An acidic side chain and a basic one can be served by opposite charges, but a nonpolar surface needs a close fit, and an exposed backbone needs hydrogen-bond partners. This site on holo-[acyl-carrier-protein] synthase from Kocuria rhizophila posed all these problems to a nanobody at once: its helices mixed charged and hydrophobic residues beside a loop rich in proline and glycine.

Target sequence: MIVGTGVDIVDIARFERQLERTPRLRERLFVPHERELAPRSLAARFAVKEAAAKALLAPPGMIWQDCWVSNDEHGAPHLHTTGTVARQQRARGVDTWHVSISHDGGMAVAFVVAEAQEGSRDD

Starting nanobody: DVQLQESGGGSVQAGGSLTLSCTASGLDVDFSRFGWYRQAPGKERELIATIFHDGEAQYKDSVQGRFIITRDNTGDNTKSTVTLQMNRLKPEDTAVYYCNTQDPVSGRLTWGQGTRVTVSS

In silico complex, binder last:
Amino acid sequence: MIVGTGVDIVDIARFERQLERTPRLRERLFVPHERELAPRSLAARFAVKEAAAKALLAPPGMIWQDCWVSNDEHGAPHLHTTGTVARQQRARGVDTWHVSISHDGGMAVAFVVAEAQEGSRDD
Amino acid sequence: DVQLQESGGGSVQAGGSLTLSCTASGLDVDFSRFGWYRQAPGKERELIATIFHDGEAQYKDSVQGRFIITRDNTGDNTKSTVTLQMNRLKPEDTAVYYCNTQDPVSGRLTWGQGTRVTVSS
Repeated sequence: MIVGTGVDIVDIARFERQLERTPRLRERLFVPHERELAPRSLAARFAVKEAAAKALLAPPGMIWQDCWVSNDEHGAPHLHTTGTVARQQRARGVDTWHVSISHDGGMAVAFVVAEAQEGSRDD
Repeated sequence: DVQLQESGGGSVQAGGSLTLSCTASGLDVDFSRFGWYRQAPGKERELIATIFHDGEAQYKDSVQGRFIITRDNTGDNTKSTVTLQMNRLKPEDTAVYYCNTQDPVSGRLTWGQGTRVTVSS
């Protein structure tokens, strides 16, 4: 059962300029193993974090470093959650994340689906 | 630290409109999520609208279709204006309205001082 969805769009050039203007923003937004990625990849990772927040209805207290993206051997993105994000995921009964990323026209787009397996809901 | 200033509250007849503003200043307010909360007399503070960095909004059912949250990200990373347009106001909308921002690193909320809205029958 789909619990929620989220989409987020990031202008890559604008995002890169913002990282340059605010030297600590990279550290504020990303976990250590994300921080070395190229700007277009960082823009996509930020878009995923925001899309996930939208899928969970942006509860107060969610922080950006409590979720991150990895790529498997085929290049497919996978969302990982802990801390504040995992708590809200659990509160909403979300068991599974689905993530898709696209880059085109200078934009990074992330689409996120939050899914609950049948019988996992406590309500 | 982020500084928040609300304005636009006042008294209005039922069916009327008001526009609330929240001026935010700080390091990276362009990336922050903003919210509007309200607290009616004798009730707990409740979230009624949220706006994301890209202008996407989410609303509580009780205000959906009547309230519109928008933001003005004019390219100055240090300032943003968040607006709550409140239409078709009802007496039950009477409350103190607060804007807030969420620090995405610590999860800490920063609150404004509030602006009072009174809706008369």

All structures and effects on binding were computed, not measured. Residues were numbered sequentially along each chain, without an antibody numbering scheme.

In the starting model, Phe31 of the binder's CDR1 lay among target residues Phe15, Gln18, Leu25 and Phe46. CDR2 faced the target's charged Asp8, Glu50 and Lys54, while CDR3 followed the target's stretch from Pro60 to Trp64. Each step was made on, and compared with, the best design so far, called the template.

## Step 1: D28Y and G107R

Together, D28Y and G107R were predicted to be beneficial, and the variant became the template. Binder Asp28 had formed a salt bridge with target Arg28 and a hydrogen bond with Thr22, whereas the tyrosine only grazed the surface. In CDR3, Arg107 reached farther than glycine could, lying against target Arg28 and Ile63 and hydrogen-bonding to Gln65. That reach may have outweighed the lost ion pair, but neither mutation was isolated here.

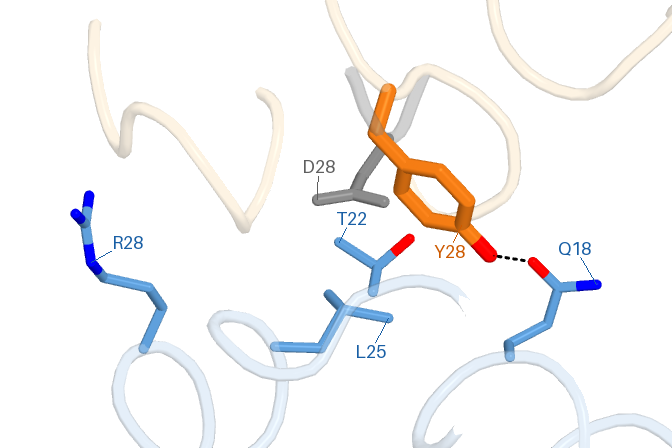
D28Y near target Gln18, Thr22, Leu25 and Arg28, with the old side chain gray, the new one orange and target residues blue. Dashes in these pictures mark polar contacts in a single prediction; the discussion ignores those that don't recur across predictions.

## Step 2: V105I

The modelled interaction got stronger with V105I, which was carried forward. Like valine, this CDR3 isoleucine touched target Leu25 and made a backbone hydrogen bond to Arg28, but it also reached Thr22 and Arg24. The extra carbon probably improved the fit while preserving the branched shape.

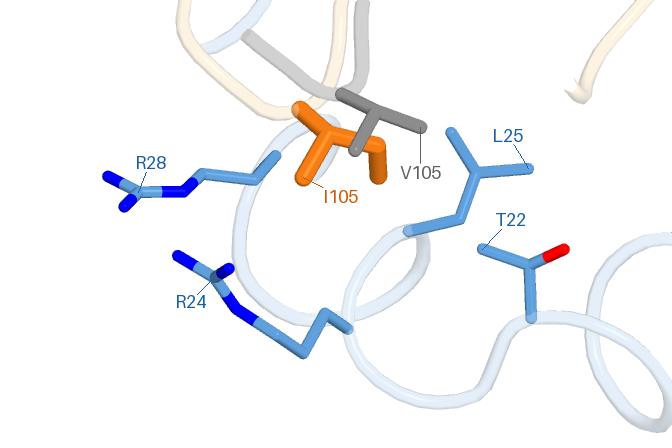
V105I beside target Thr22, Arg24, Leu25 and Arg28.

## Step 3: F31Y and F52I

F31Y with F52I was predicted to weaken binding greatly, so the template stayed. Binder Tyr31 gained a hydrogen bond to target Gln18 but lost Phe15. In CDR2, Ile52 exchanged target Ala53 for Glu50, and the neighboring binder His53 lost its hold on target Asp8. A hydroxyl in hydrophobic surroundings or the removal of a flat ring could each have been costly.

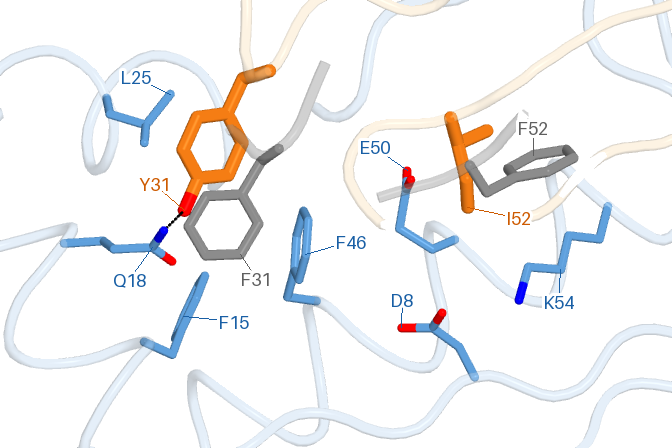
F31Y and F52I among target Asp8, Phe15, Gln18, Leu25, Phe46, Glu50 and Lys54.

## Step 4: Y28G and P104R

The pair Y28G and P104R was predicted to be strongly deleterious and was dropped. Binder Pro104 had rested against target Leu25 and Trp64, while arginine merely brushed Met62 and Trp64. Position 28 made little contact before or after. A flexible, charged chain probably suited this nonpolar patch poorly, although glycine may also have loosened CDR1.

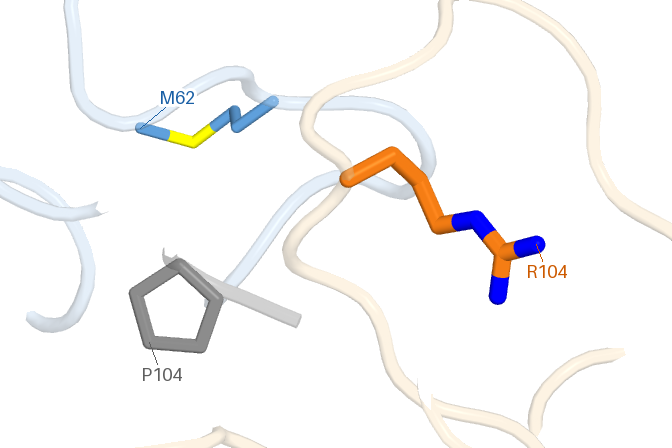
P104R near target Met62, with the old binder laid onto the new pose.

## Step 5: D54E and T101S

With D54E and T101S, the modelled interaction got weaker, and neither was kept. Binder Glu54 retained both the salt bridge to target Lys54 and the unfavorable closeness to Asp8. Binder Ser101 gave up a faint contact with target Pro60, and binder Arg107 left target Ile63. These small shifts did not clearly explain the result.

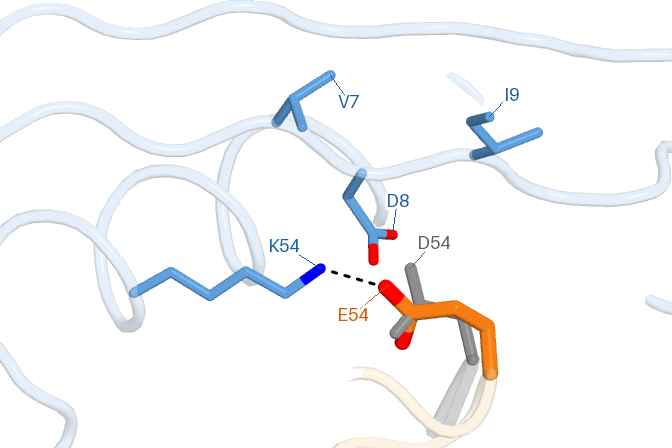
D54E beside target Val7, Asp8, Ile9 and Lys54.

## Step 6: P104Y

On its own, P104Y was predicted to weaken binding, and proline remained. Tyrosine still met target Trp64 but no longer Leu25. Other CDR3 contacts also disappeared, including the hydrogen bond from binder Gln102 to the backbone of target Gly61. Because proline restricts its own backbone, these losses suggested that it had helped to shape the loop.

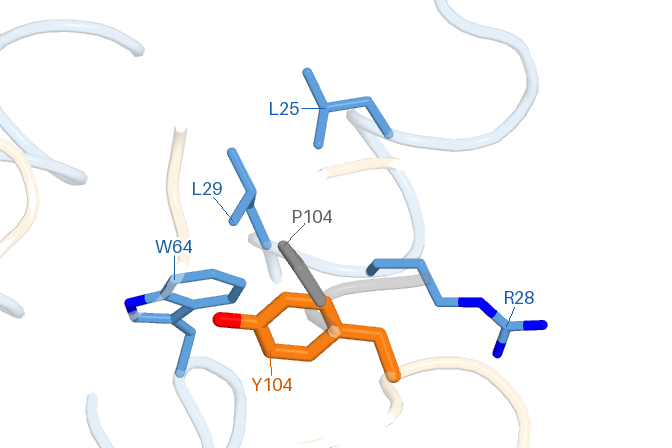
P104Y with target Leu25, Arg28, Leu29 and Trp64.

## Step 7: Q58W and P104W

Combining Q58W and P104W made the modelled interaction much weaker, and both were discarded. Binder Trp58 stayed against target Leu57 but lacked glutamine's hydrogen bond to the Lys54 backbone. Binder Trp104 gained a backbone hydrogen bond to target Arg28 while losing Leu25 and Trp64. The larger rings thus added no packing, perhaps because they fitted poorly.

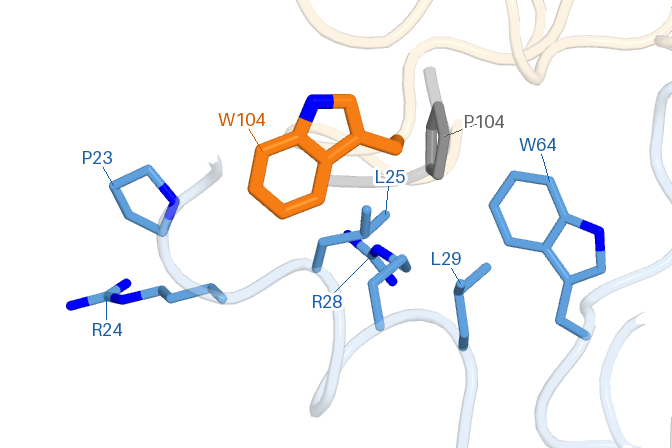
P104W near target Pro23, Arg24, Leu25, Arg28, Leu29 and Trp64.

## Step 8: Q102I

Q102I was predicted to be neutral, leaving the template unchanged. This CDR3 isoleucine lost the hydrogen bond to the backbone of target Gly61, yet stayed against that residue and reached Trp64. Nonpolar contact apparently made up for the polar one.

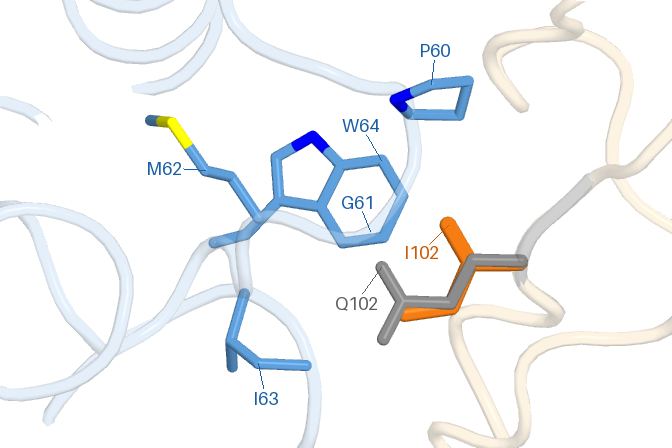
Q102I along the target stretch from Pro60 to Trp64.

## Step 9: T50H

Predicted binding was essentially unchanged by T50H, which was not adopted. Binder Thr50 had scarcely reached target Ala58, whereas histidine hydrogen-bonded to its backbone and lay against both Ala58 and Pro59. The cost of stripping water from a polar ring may have cancelled these gains.

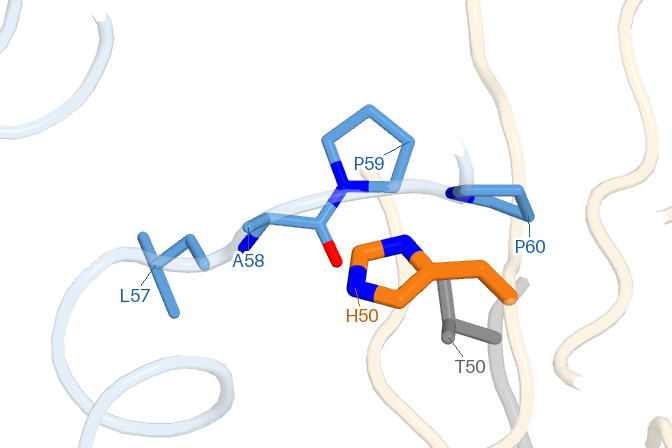
T50H beside target Leu57, Ala58, Pro59 and Pro60.

## Step 10: F34D and P104I

F34D and P104I were jointly predicted to be deleterious and were set aside. Binder Ile104 preserved contact with target Leu25 and Trp64 and added Leu29, while position 34 remained marginal to target Pro60. Elsewhere, binder Asp30 lost a salt bridge to target Arg14. The penalty may have come from losing proline's rigidity or from placing a charge where an aromatic ring had supported the nanobody.

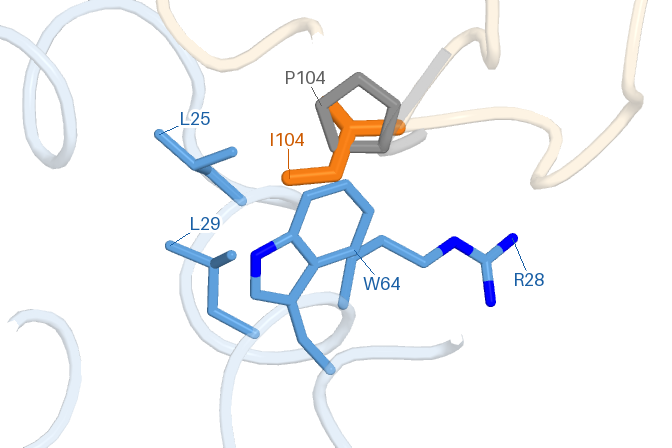
P104I among target Leu25, Arg28, Leu29 and Trp64.

## Step 11: F52K

The single mutation F52K was predicted to be strongly deleterious, and the template stood. Binder Phe52 had covered target Ala53 and Lys54. The variant could not be placed reliably on the target, so its contacts were unknown. Replacing a hydrophobic ring with a positive charge beside a target lysine was a plausible cause.

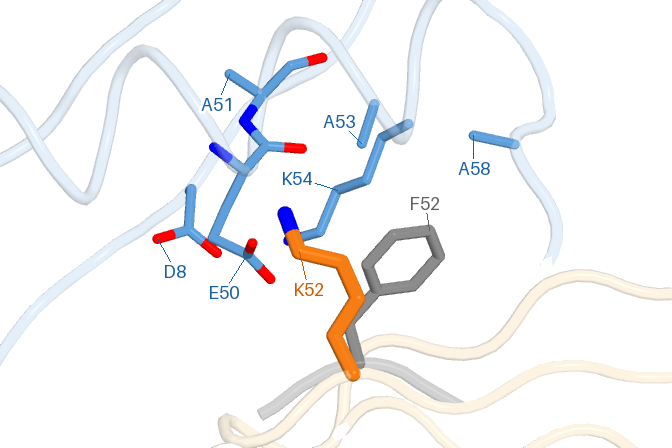
F52K laid onto the earlier design's pose, near target Asp8, Glu50, Ala53, Lys54 and Ala58.

## Step 12: F31L and N100L

F31L with N100L was predicted to be neutral and was not retained. Binder Leu31 kept target Gln18, Leu25 and Phe46 but lost Phe15, and binder Leu100 met target Pro60 as asparagine had. An aliphatic side chain therefore seemed adequate at position 31, unless the mutations had offset each other.

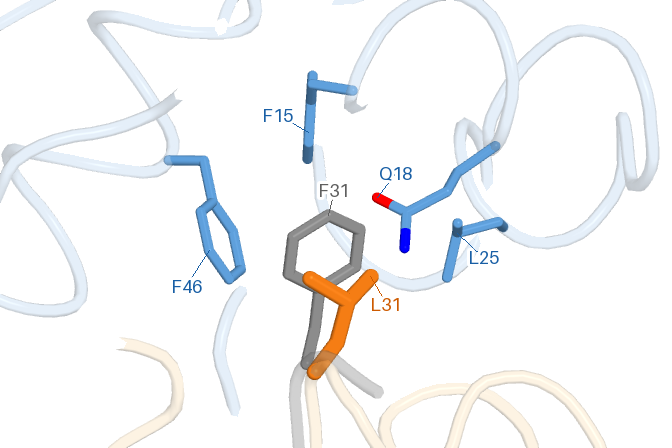
F31L among target Phe15, Gln18, Leu25 and Phe46.

## Step 13: R33S and F34Q

The modelled interaction got weaker with R33S and F34Q, so the template was kept. Binder Ser33 touched target Pro60 in place of arginine's salt bridge to Glu50, and binder Pro104 lost target Trp64. Binder Gln34 stayed peripheral. As in step 10, replacing Phe34 coincided with loss of the ion pair between binder Asp30 and target Arg14, hinting at a structural role for the ring.

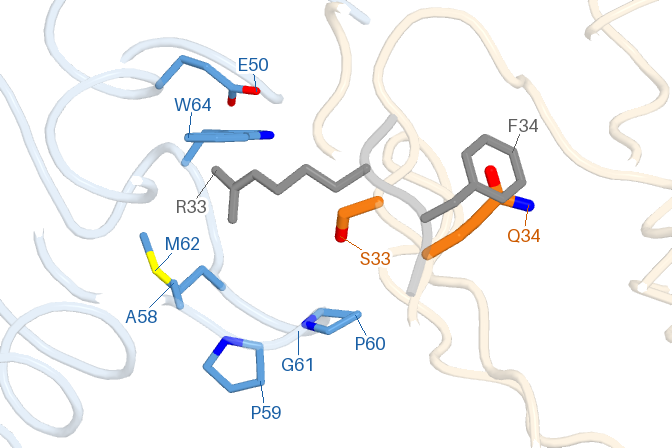
R33S and F34Q near target Glu50, Pro60, Met62 and Trp64.

## Step 14: R33S and Q102W

Paired with Q102W, R33S was predicted to strengthen binding, and both entered the template. The salt bridge to target Glu50 and the hydrogen bond to Gly61 vanished, but binder Trp102 lay across target Gly61 and Ile63. Binder Tyr28 now met target Leu25 and hydrogen-bonded to Arg28 and the Pro23 backbone, although binder Phe31 and Ile105 lost contacts. A broad ring may have suited the exposed surface at glycine, but tryptophan was never tried alone.

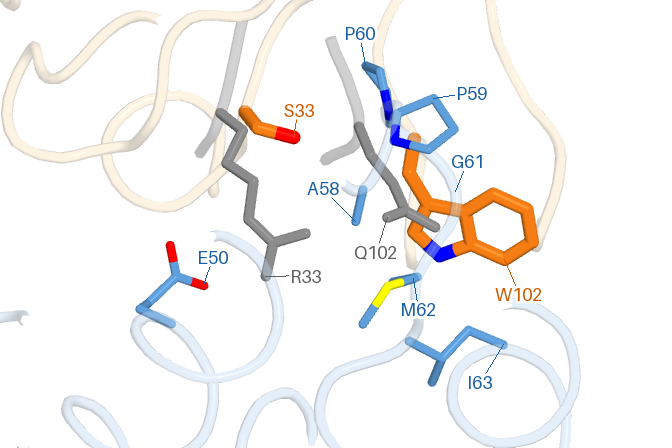
Q102W and R33S with target Glu50 and the loop from Ala58 to Ile63.

## Step 15: E56A

E56A left the modelled interaction about as strong as before and was not carried forward. Binder Glu56 had formed a salt bridge with target Lys54, which alanine hardly reached. That pairing was apparently dispensable, perhaps because binder Asp54 already served the same lysine.

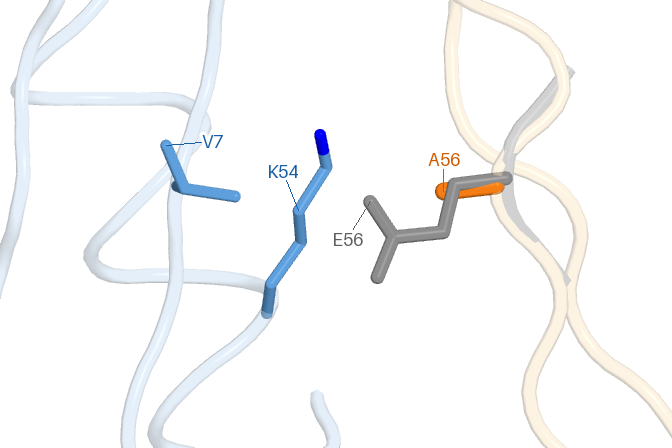
E56A beside target Val7 and Lys54.

## Step 16: Y28D

The reversion Y28D was predicted to weaken binding, so tyrosine stayed. Binder Tyr28 had lain against target Thr22, Leu25 and Arg28, with hydrogen bonds to Arg28 and the Pro23 backbone. Aspartate only skimmed Thr22 and did not recover its original salt bridge. In this template, the tyrosine's blend of ring surface and hydrogen bonding appeared more useful than a negative charge.

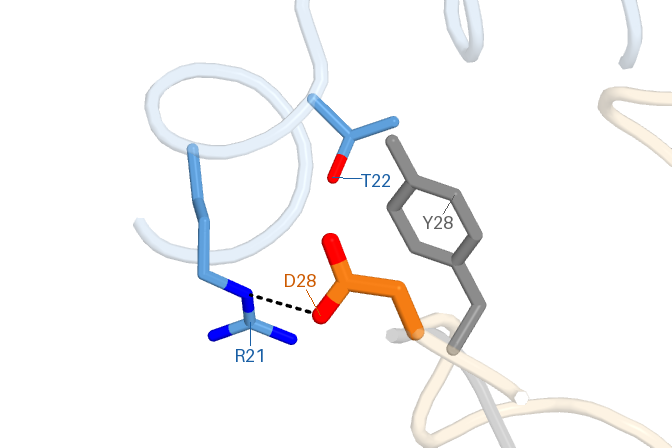
Y28D near target Arg21 and Thr22, with the old binder laid onto the new pose.

## The resulting design

The best design was that of step 14, carrying D28Y, R33S, Q102W, V105I and G107R. It was predicted to bind much more strongly than the start, with a confidently modelled interface.

Final sequence: DVQLQESGGGSVQAGGSLTLSCTASGLYVDFSSFGWYRQAPGKERELIATIFHDGEAQYKDSVQGRFIITRDNTGDNTKSTVTLQMNRLKPEDTAVYYCNTWDPISRRLTWGQGTRVTVSS

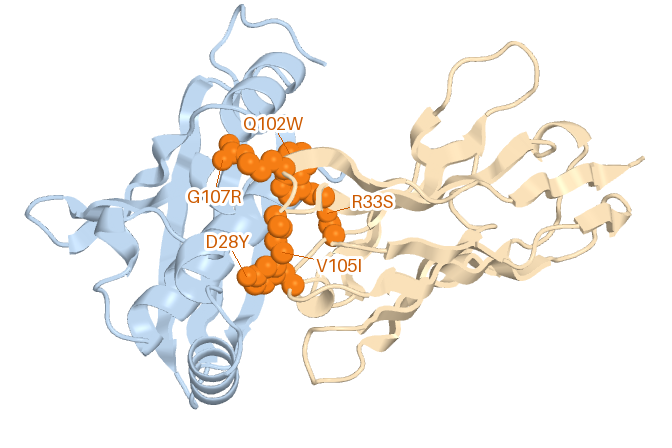
The whole final complex, with the target pale blue, the binder pale orange and side chains that differ from the start as orange spheres.

The predictions favored a binder that laid fitted rings on the target's nonpolar surfaces. These were Tyr28 against target Thr22, Leu25 and Arg28; Phe31, or possibly leucine, against target Leu25 and Phe46; and Phe52 over target Ala53 and Lys54. In CDR3 they favored compact Pro104 beside target Trp64 and isoleucine over valine at 105, along with Trp102 and Arg107, each introduced with a partner mutation.

At the target's charged patch, binder His53 kept its hydrogen bond to target Asp8, while binder Asp54 and Gln58 engaged target Lys54, although none was tested alone. The salt bridges from binder positions 33 and 56 appeared expendable, and extra contacts at 50 brought no predicted gain. The predictions argued against lysine at 52, a return to aspartate at 28 and bulkier replacements for Pro104, and, less certainly, against polar substitutes for Phe34.